Researcher: The target is a CGNR zinc finger domain-containing protein from Microbacteriaceae: MNIPHTTATTPVLLDLVNSRLVLAEAIYDELGDDAAASAWLRAHGGSGSTAEVEGARRAREAFVPFLRGEASAEVFEPWLSAMHQSASLADGRLVWSLTADDEHVIGVRALTEWDALQSATGSRIRPCANPECQHFLVDHSKANSRKWHSMDSCGNRMKSRRHYARSKELAS

The starting design is a 70-residue minibinder: SKPEQFEEAWLDFAQDMRYLERLARKIVWLAEKGGKQNDANAELGMETFESDLKSATEKFLRDIRKTLAQ

Predicted structure:
Amino acid sequence: MNIPHTTATTPVLLDLVNSRLVLAEAIYDELGDDAAASAWLRAHGGSGSTAEVEGARRAREAFVPFLRGEASAEVFEPWLSAMHQSASLADGRLVWSLTADDEHVIGVRALTEWDALQSATGSRIRPCANPECQHFLVDHSKANSRKWHSMDSCGNRMKSRRHYARSKELAS
Amino acid sequence: SKPEQFEEAWLDFAQDMRYLERLARKIVWLAEKGGKQNDANAELGMETFESDLKSATEKFLRDIRKTLAQ
Repeated sequence: MNIPHTTATTPVLLDLVNSRLVLAEAIYDELGDDAAASAWLRAHGGSGSTAEVEGARRAREAFVPFLRGEASAEVFEPWLSAMHQSASLADGRLVWSLTADDEHVIGVRALTEWDALQSATGSRIRPCANPECQHFLVDHSKANSRKWHSMDSCGNRMKSRRHYARSKELAS
Repeated sequence: SKPEQFEEAWLDFAQDMRYLERLARKIVWLAEKGGKQNDANAELGMETFESDLKSATEKFLRDIRKTLAQ
């Protein structure tokens, strides 16, 4: 097993749909600040351009409700329309690539990752079964039946402890 | 097969570590903002982080041991 020194391409889909965390009305959004979003994209192998930042936000807006079963695949029409295959010649060989402009490249990458996560037993990417948890998970097992991103965090304990502890501290 | 089971265990653990990294960033973000509410939420985040790290570690090692026993 190689320990990566540099990451060639960091998978983007799971990190994209998990880029926004809500805790007791506080929202931590990795894509909320423009500079932070640009850095986030560069860490995922993107350019970090303004177009790419806005495109990533729109891709998240499409993927999150789609993965929750709240929107149909029709939300992906802009990305399906924007992707195309192109070829280049490198080292004497024909190299094919899937390409899109900066506005669409993150959504296109996310769609290819989503496609790879479809299996005979269904999609391997799904929301945590705890309705108060906004985290998405990927199940790599053959059973493809994982329901929780963490049993401890997504059970009653996390919800009850956070609300109780915060309520007690506010009342002091 | 054993190789597939080892890879499944590693991929699950890697996913859990990426989640924990994100939670850690949120804890720091809350702590940097400061104030009674944000400090309380950072403390809850730290408790969650500790519990989830322990869970992820135990699951990974259990999966590896189970696969080795085959």

How does it sit?

Modeller: All structures and binding effects here are computed, not measured. The binder's first helix runs from E8, by target H140 and S141, to W29, against target I27 and Y28. Between them, binder R18 and R22 form salt bridges with target D15. On the second helix, S51, D52 and S55 hydrogen-bond to the target's S150–S153 stretch.

Researcher: Is Y19K with K36Y and A40M a downgrade from this first template?

Modeller: Yes, a large predicted downgrade, with no reliable placement on the target. Binder Y19 packs against target H135 and H149, while the other two positions make little contact. Losing that ring may be responsible, but the substitutions come together.

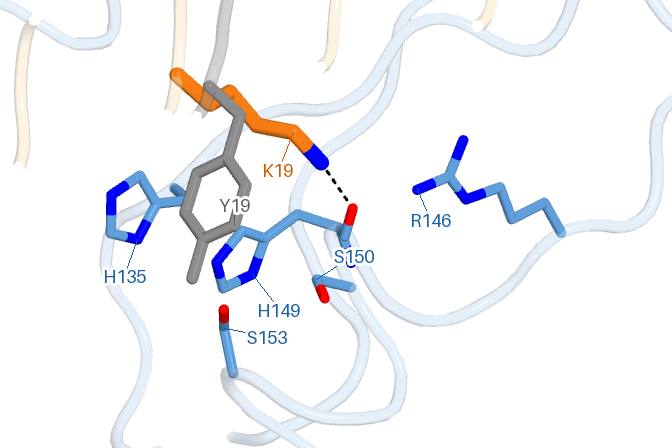
Y19K near target H135 and H149, with the old side chain gray, the new one orange and target residues blue. Only one of the repeated predictions is pictured each time, with dashes for its possible hydrogen bonds; a bond that most other predictions lack is treated as absent in the text.

Researcher: Does D12W strengthen or weaken the complex?

Modeller: Neither, in the prediction. The first-helix aspartate's salt bridge to target R146 gives way to tryptophan packing on V138, D139 and R146, plausibly an even trade. The template stays.

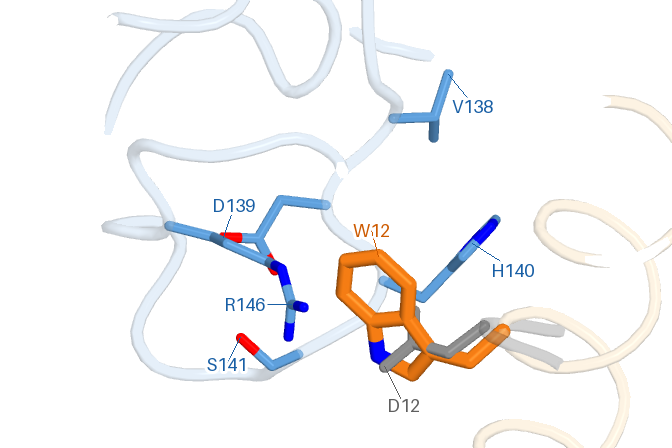
D12W beside target V138, D139 and R146.

Researcher: How does D12W look together with N41Y and T48I?

Modeller: Promising: predicted binding improves, and this becomes the template. Binder W12 packs on target V138–H140 and R146. On the second helix, position 41 moves from target L23 to A24 and A26, while I48 finds no lasting contact. D12W alone is neutral, so the others probably contribute, though neither is isolated.

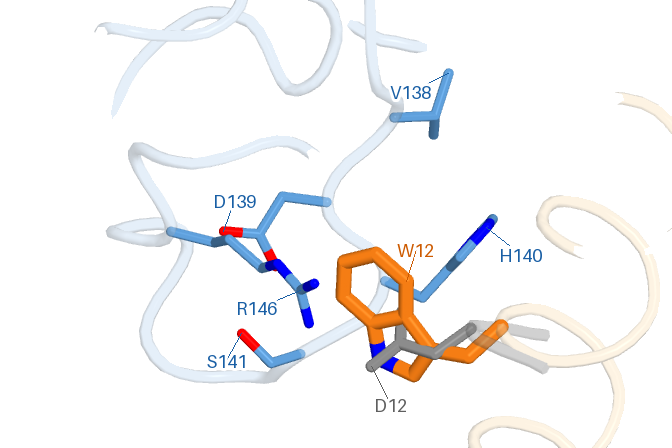
D12W among target V138, D139, H140 and R146.

Researcher: Is Q15M a downgrade?

Modeller: Yes, a severe one: the prediction no longer settles on a complex. Binder Q15 packs on target L14 and V138 and hydrogen-bonds to H140 and the V138 backbone. Methionine is similar in size but lacks the amide, suggesting that those bonds matter.

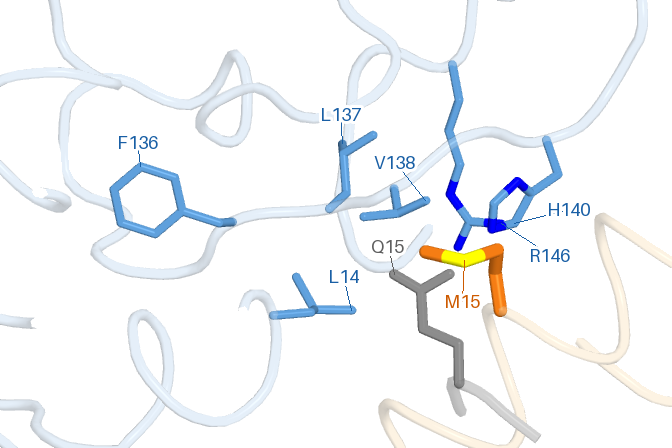
Q15M near target L14, V138 and H140.

Researcher: Does R22Y strengthen or weaken the complex?

Modeller: It weakens the modelled complex. The arginine packs on target N18 and E30 and hydrogen-bonds to H135. Tyrosine keeps touching N18 and H135 and bonds to D15, but leaves E30. A flexible positive side chain probably suits these acidic surroundings better.

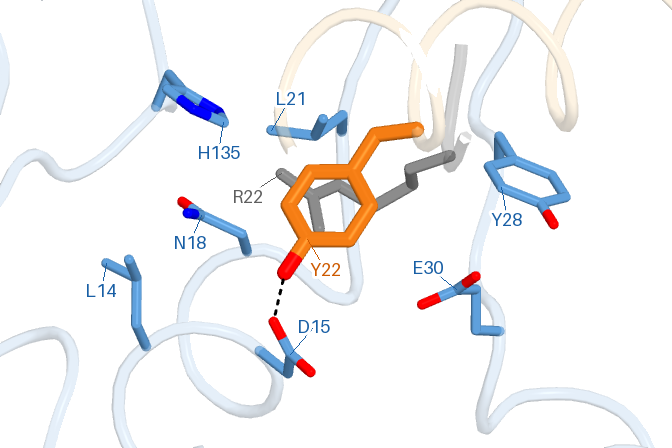
R22Y among target D15, N18, E30 and H135.

Researcher: How does K26M look for binding?

Modeller: Very promising: predicted binding improves greatly, giving a new template. This first-helix lysine packs on target L21, L23 and Y28 and bonds to the L21 backbone. Methionine gives up the bond but extends the packing to target A26 and I27. This greasy strand surface likely prefers an uncharged chain.

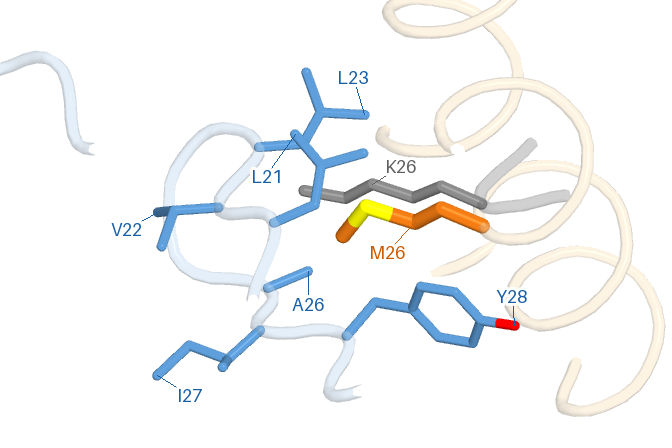
K26M against target L21, L23, A26, I27 and Y28.

Researcher: Is D16Q a downgrade?

Modeller: No, a predicted upgrade, and it joins the template. Binder D16 only grazes target H149, whereas glutamine hydrogen-bonds to its backbone, perhaps thanks to its longer reach and ability to donate. Binder R25 also gains a salt bridge to target E30.

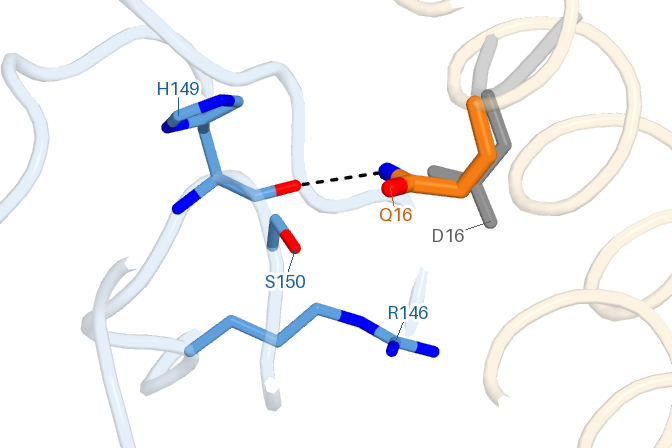
D16Q near target R146, H149 and S150.

Researcher: Do L11K, R18M and S51P together strengthen or weaken the complex?

Modeller: They weaken it drastically in the prediction, leaving no dependable binding arrangement. In the template, L11 packs on target H140, R18 pairs with target D15 and S51 bonds to target D152. All are altered, and proline can disrupt a helix, so the cause stays open.

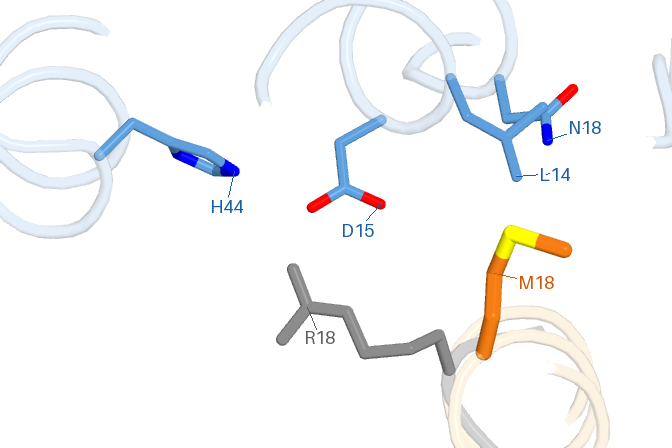
R18M, laid onto the earlier design's pose, near target L14, D15, N18 and H44.

Researcher: How does R18N look?

Modeller: Unremarkable, with predicted binding about unchanged, so R18 stays. Asparagine replaces the salt bridge to target D15 with a hydrogen bond, and binder R22 gains a salt bridge to target E30. A neutral polar partner seems sufficient here.

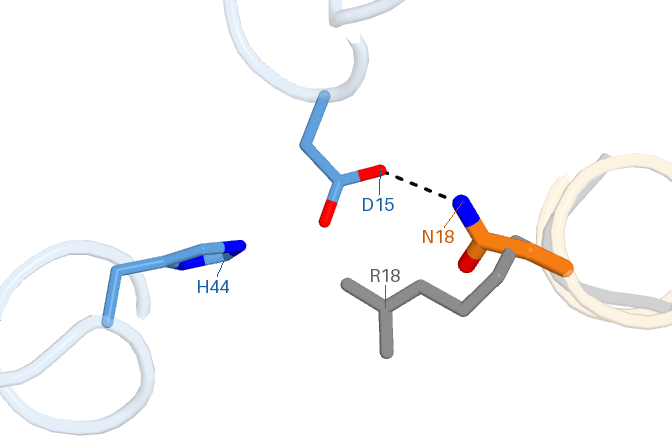
R18N beside target D15 and H44.

Researcher: Is S51K a downgrade?

Modeller: No, essentially a lateral move in the prediction, and it is not kept. Serine's hydrogen bond to target D152 goes, and lysine only brushes that aspartate despite its opposite charge. The bond appears dispensable.

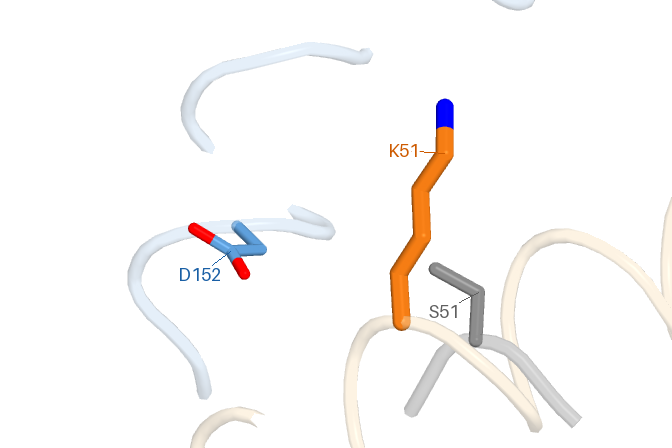
S51K beside target D152.

Researcher: Does Y41H strengthen or weaken the complex?

Modeller: Neither, as modelled, so Y41 stays. Tyrosine packs on target A24 and A26 and hydrogen-bonds to E25. Histidine packs on E25 and A26 without that bond, so a smaller ring apparently serves as well.

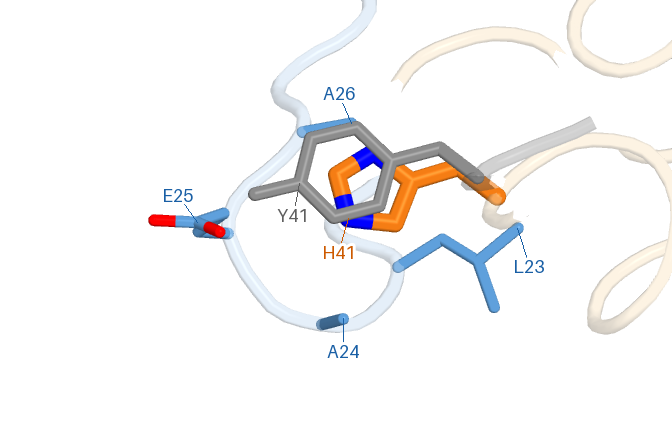
Y41H near target A24, E25 and A26.

Researcher: How does D52R look?

Modeller: Poor; predicted binding deteriorates. Binder D52 hydrogen-bonds to target S150 and S153, despite lying near the like-charged D152. Arginine loses those bonds and approaches the positive target R157. The binder shifts, and its Q16 loses the bond to target H149. Lost bonding and repulsion could both contribute.

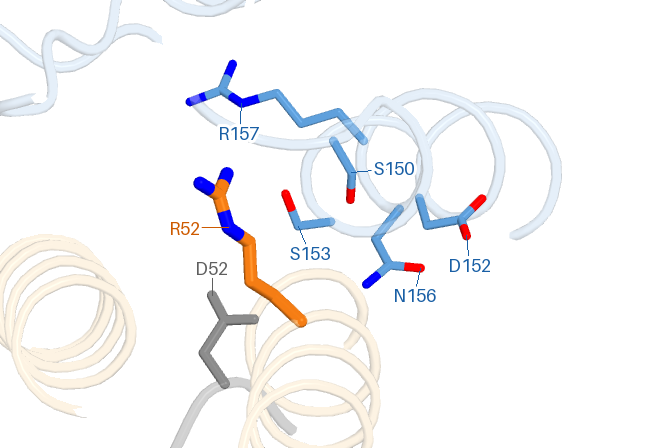
D52R among target S150, D152, S153 and R157.

Researcher: Is Y41N a downgrade?

Modeller: No, it is predicted to be about level, and the template stays. Restoring asparagine drops the packing on target A24 and A26 but keeps a hydrogen bond to E25. The ring therefore seems unnecessary in this template, and the earlier three-substitution gain remains unexplained.

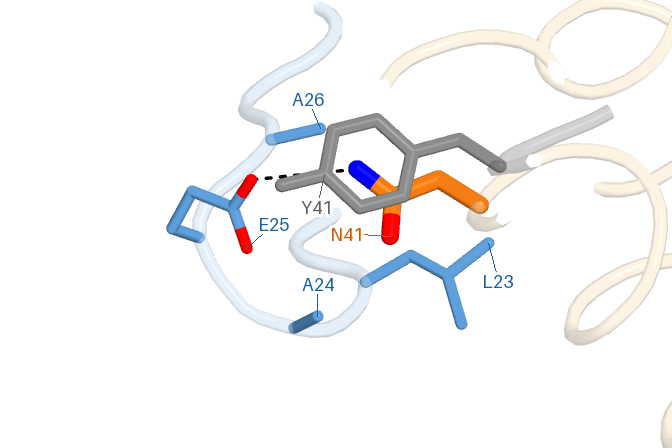
Y41N near target A24, E25 and A26.

Researcher: Do Q15V, R18K and M26Y together strengthen or weaken the complex?

Modeller: They weaken it sharply, with no trustworthy predicted placement. Valine cannot make binder Q15's side-chain bond to the target V138 backbone, and tyrosine may crowd the target's L21–Y28 patch, while lysine keeps the charge facing target D15. The Q15M result makes the lost amide a suspect, but this step cannot separate them.

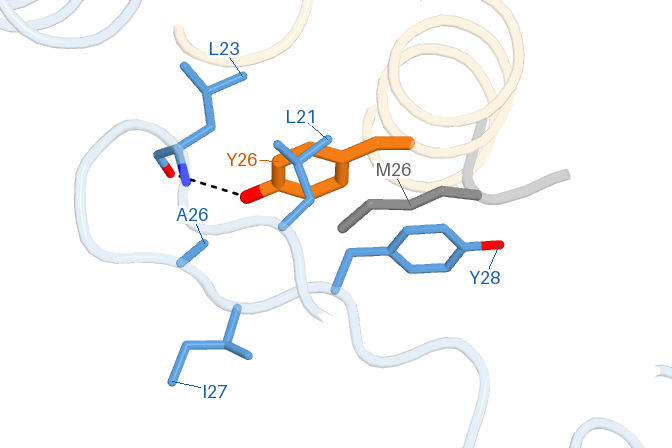
M26Y against target L21, L23, A26, I27 and Y28.

Researcher: How does L23Q look?

Modeller: Unremarkable: expected binding is about the same, and it is not carried forward. The binder's leucine packs on target L21, which glutamine hardly reaches. Binder R22 now packs there, and binder Y19 bonds to the target F136 backbone, possibly compensating.

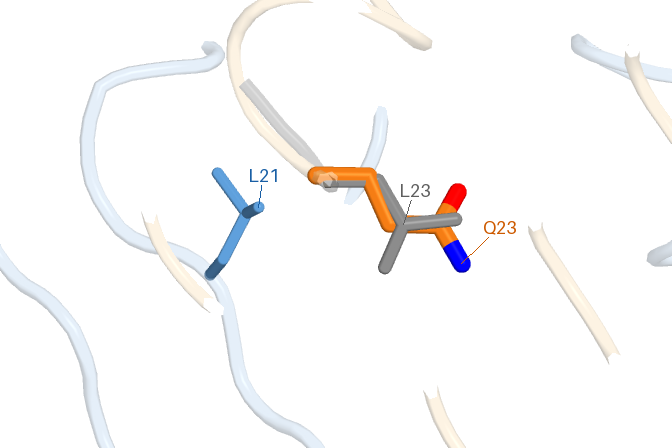
L23Q beside target L21.

Researcher: Which design is best overall?

Modeller: The template carrying D12W, D16Q, K26M, N41Y and T48I, with a confidently modelled interface and far better predicted binding than the start: SKPEQFEEAWLWFAQQMRYLERLARMIVWLAEKGGKQNDAYAELGMEIFESDLKSATEKFLRDIRKTLAQ

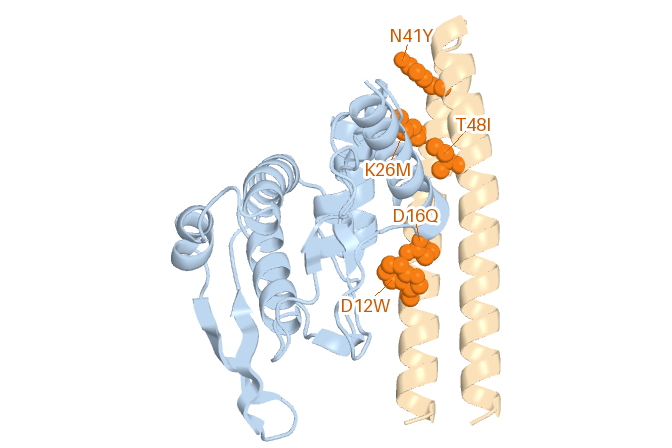
The whole final complex, target pale blue and binder pale orange, with side chains that differ from the start as orange spheres.

Researcher: What does this target want from a binder?

Modeller: The predictions favor a first helix that combines hydrophobic packing with hydrogen bonds to the target's backbone. That means methionine at binder position 26 against target L21, L23, A26, I27 and Y28, and glutamines at binder 15 and 16 for the backbone of target V138 and H149. They also favor arginine at binder 22 near target D15 and E30, and aspartate at binder 52 for target S150 and S153. Binder Y19 may matter too, but is never changed alone.

Binder positions 12, 18, 23, 41 and 51 tolerate the single substitutions tried. The changes to avoid, by these predictions, are removing the amide at binder 15, a charged lysine at 26, tyrosine at 22, and arginine at 52, close to target R157.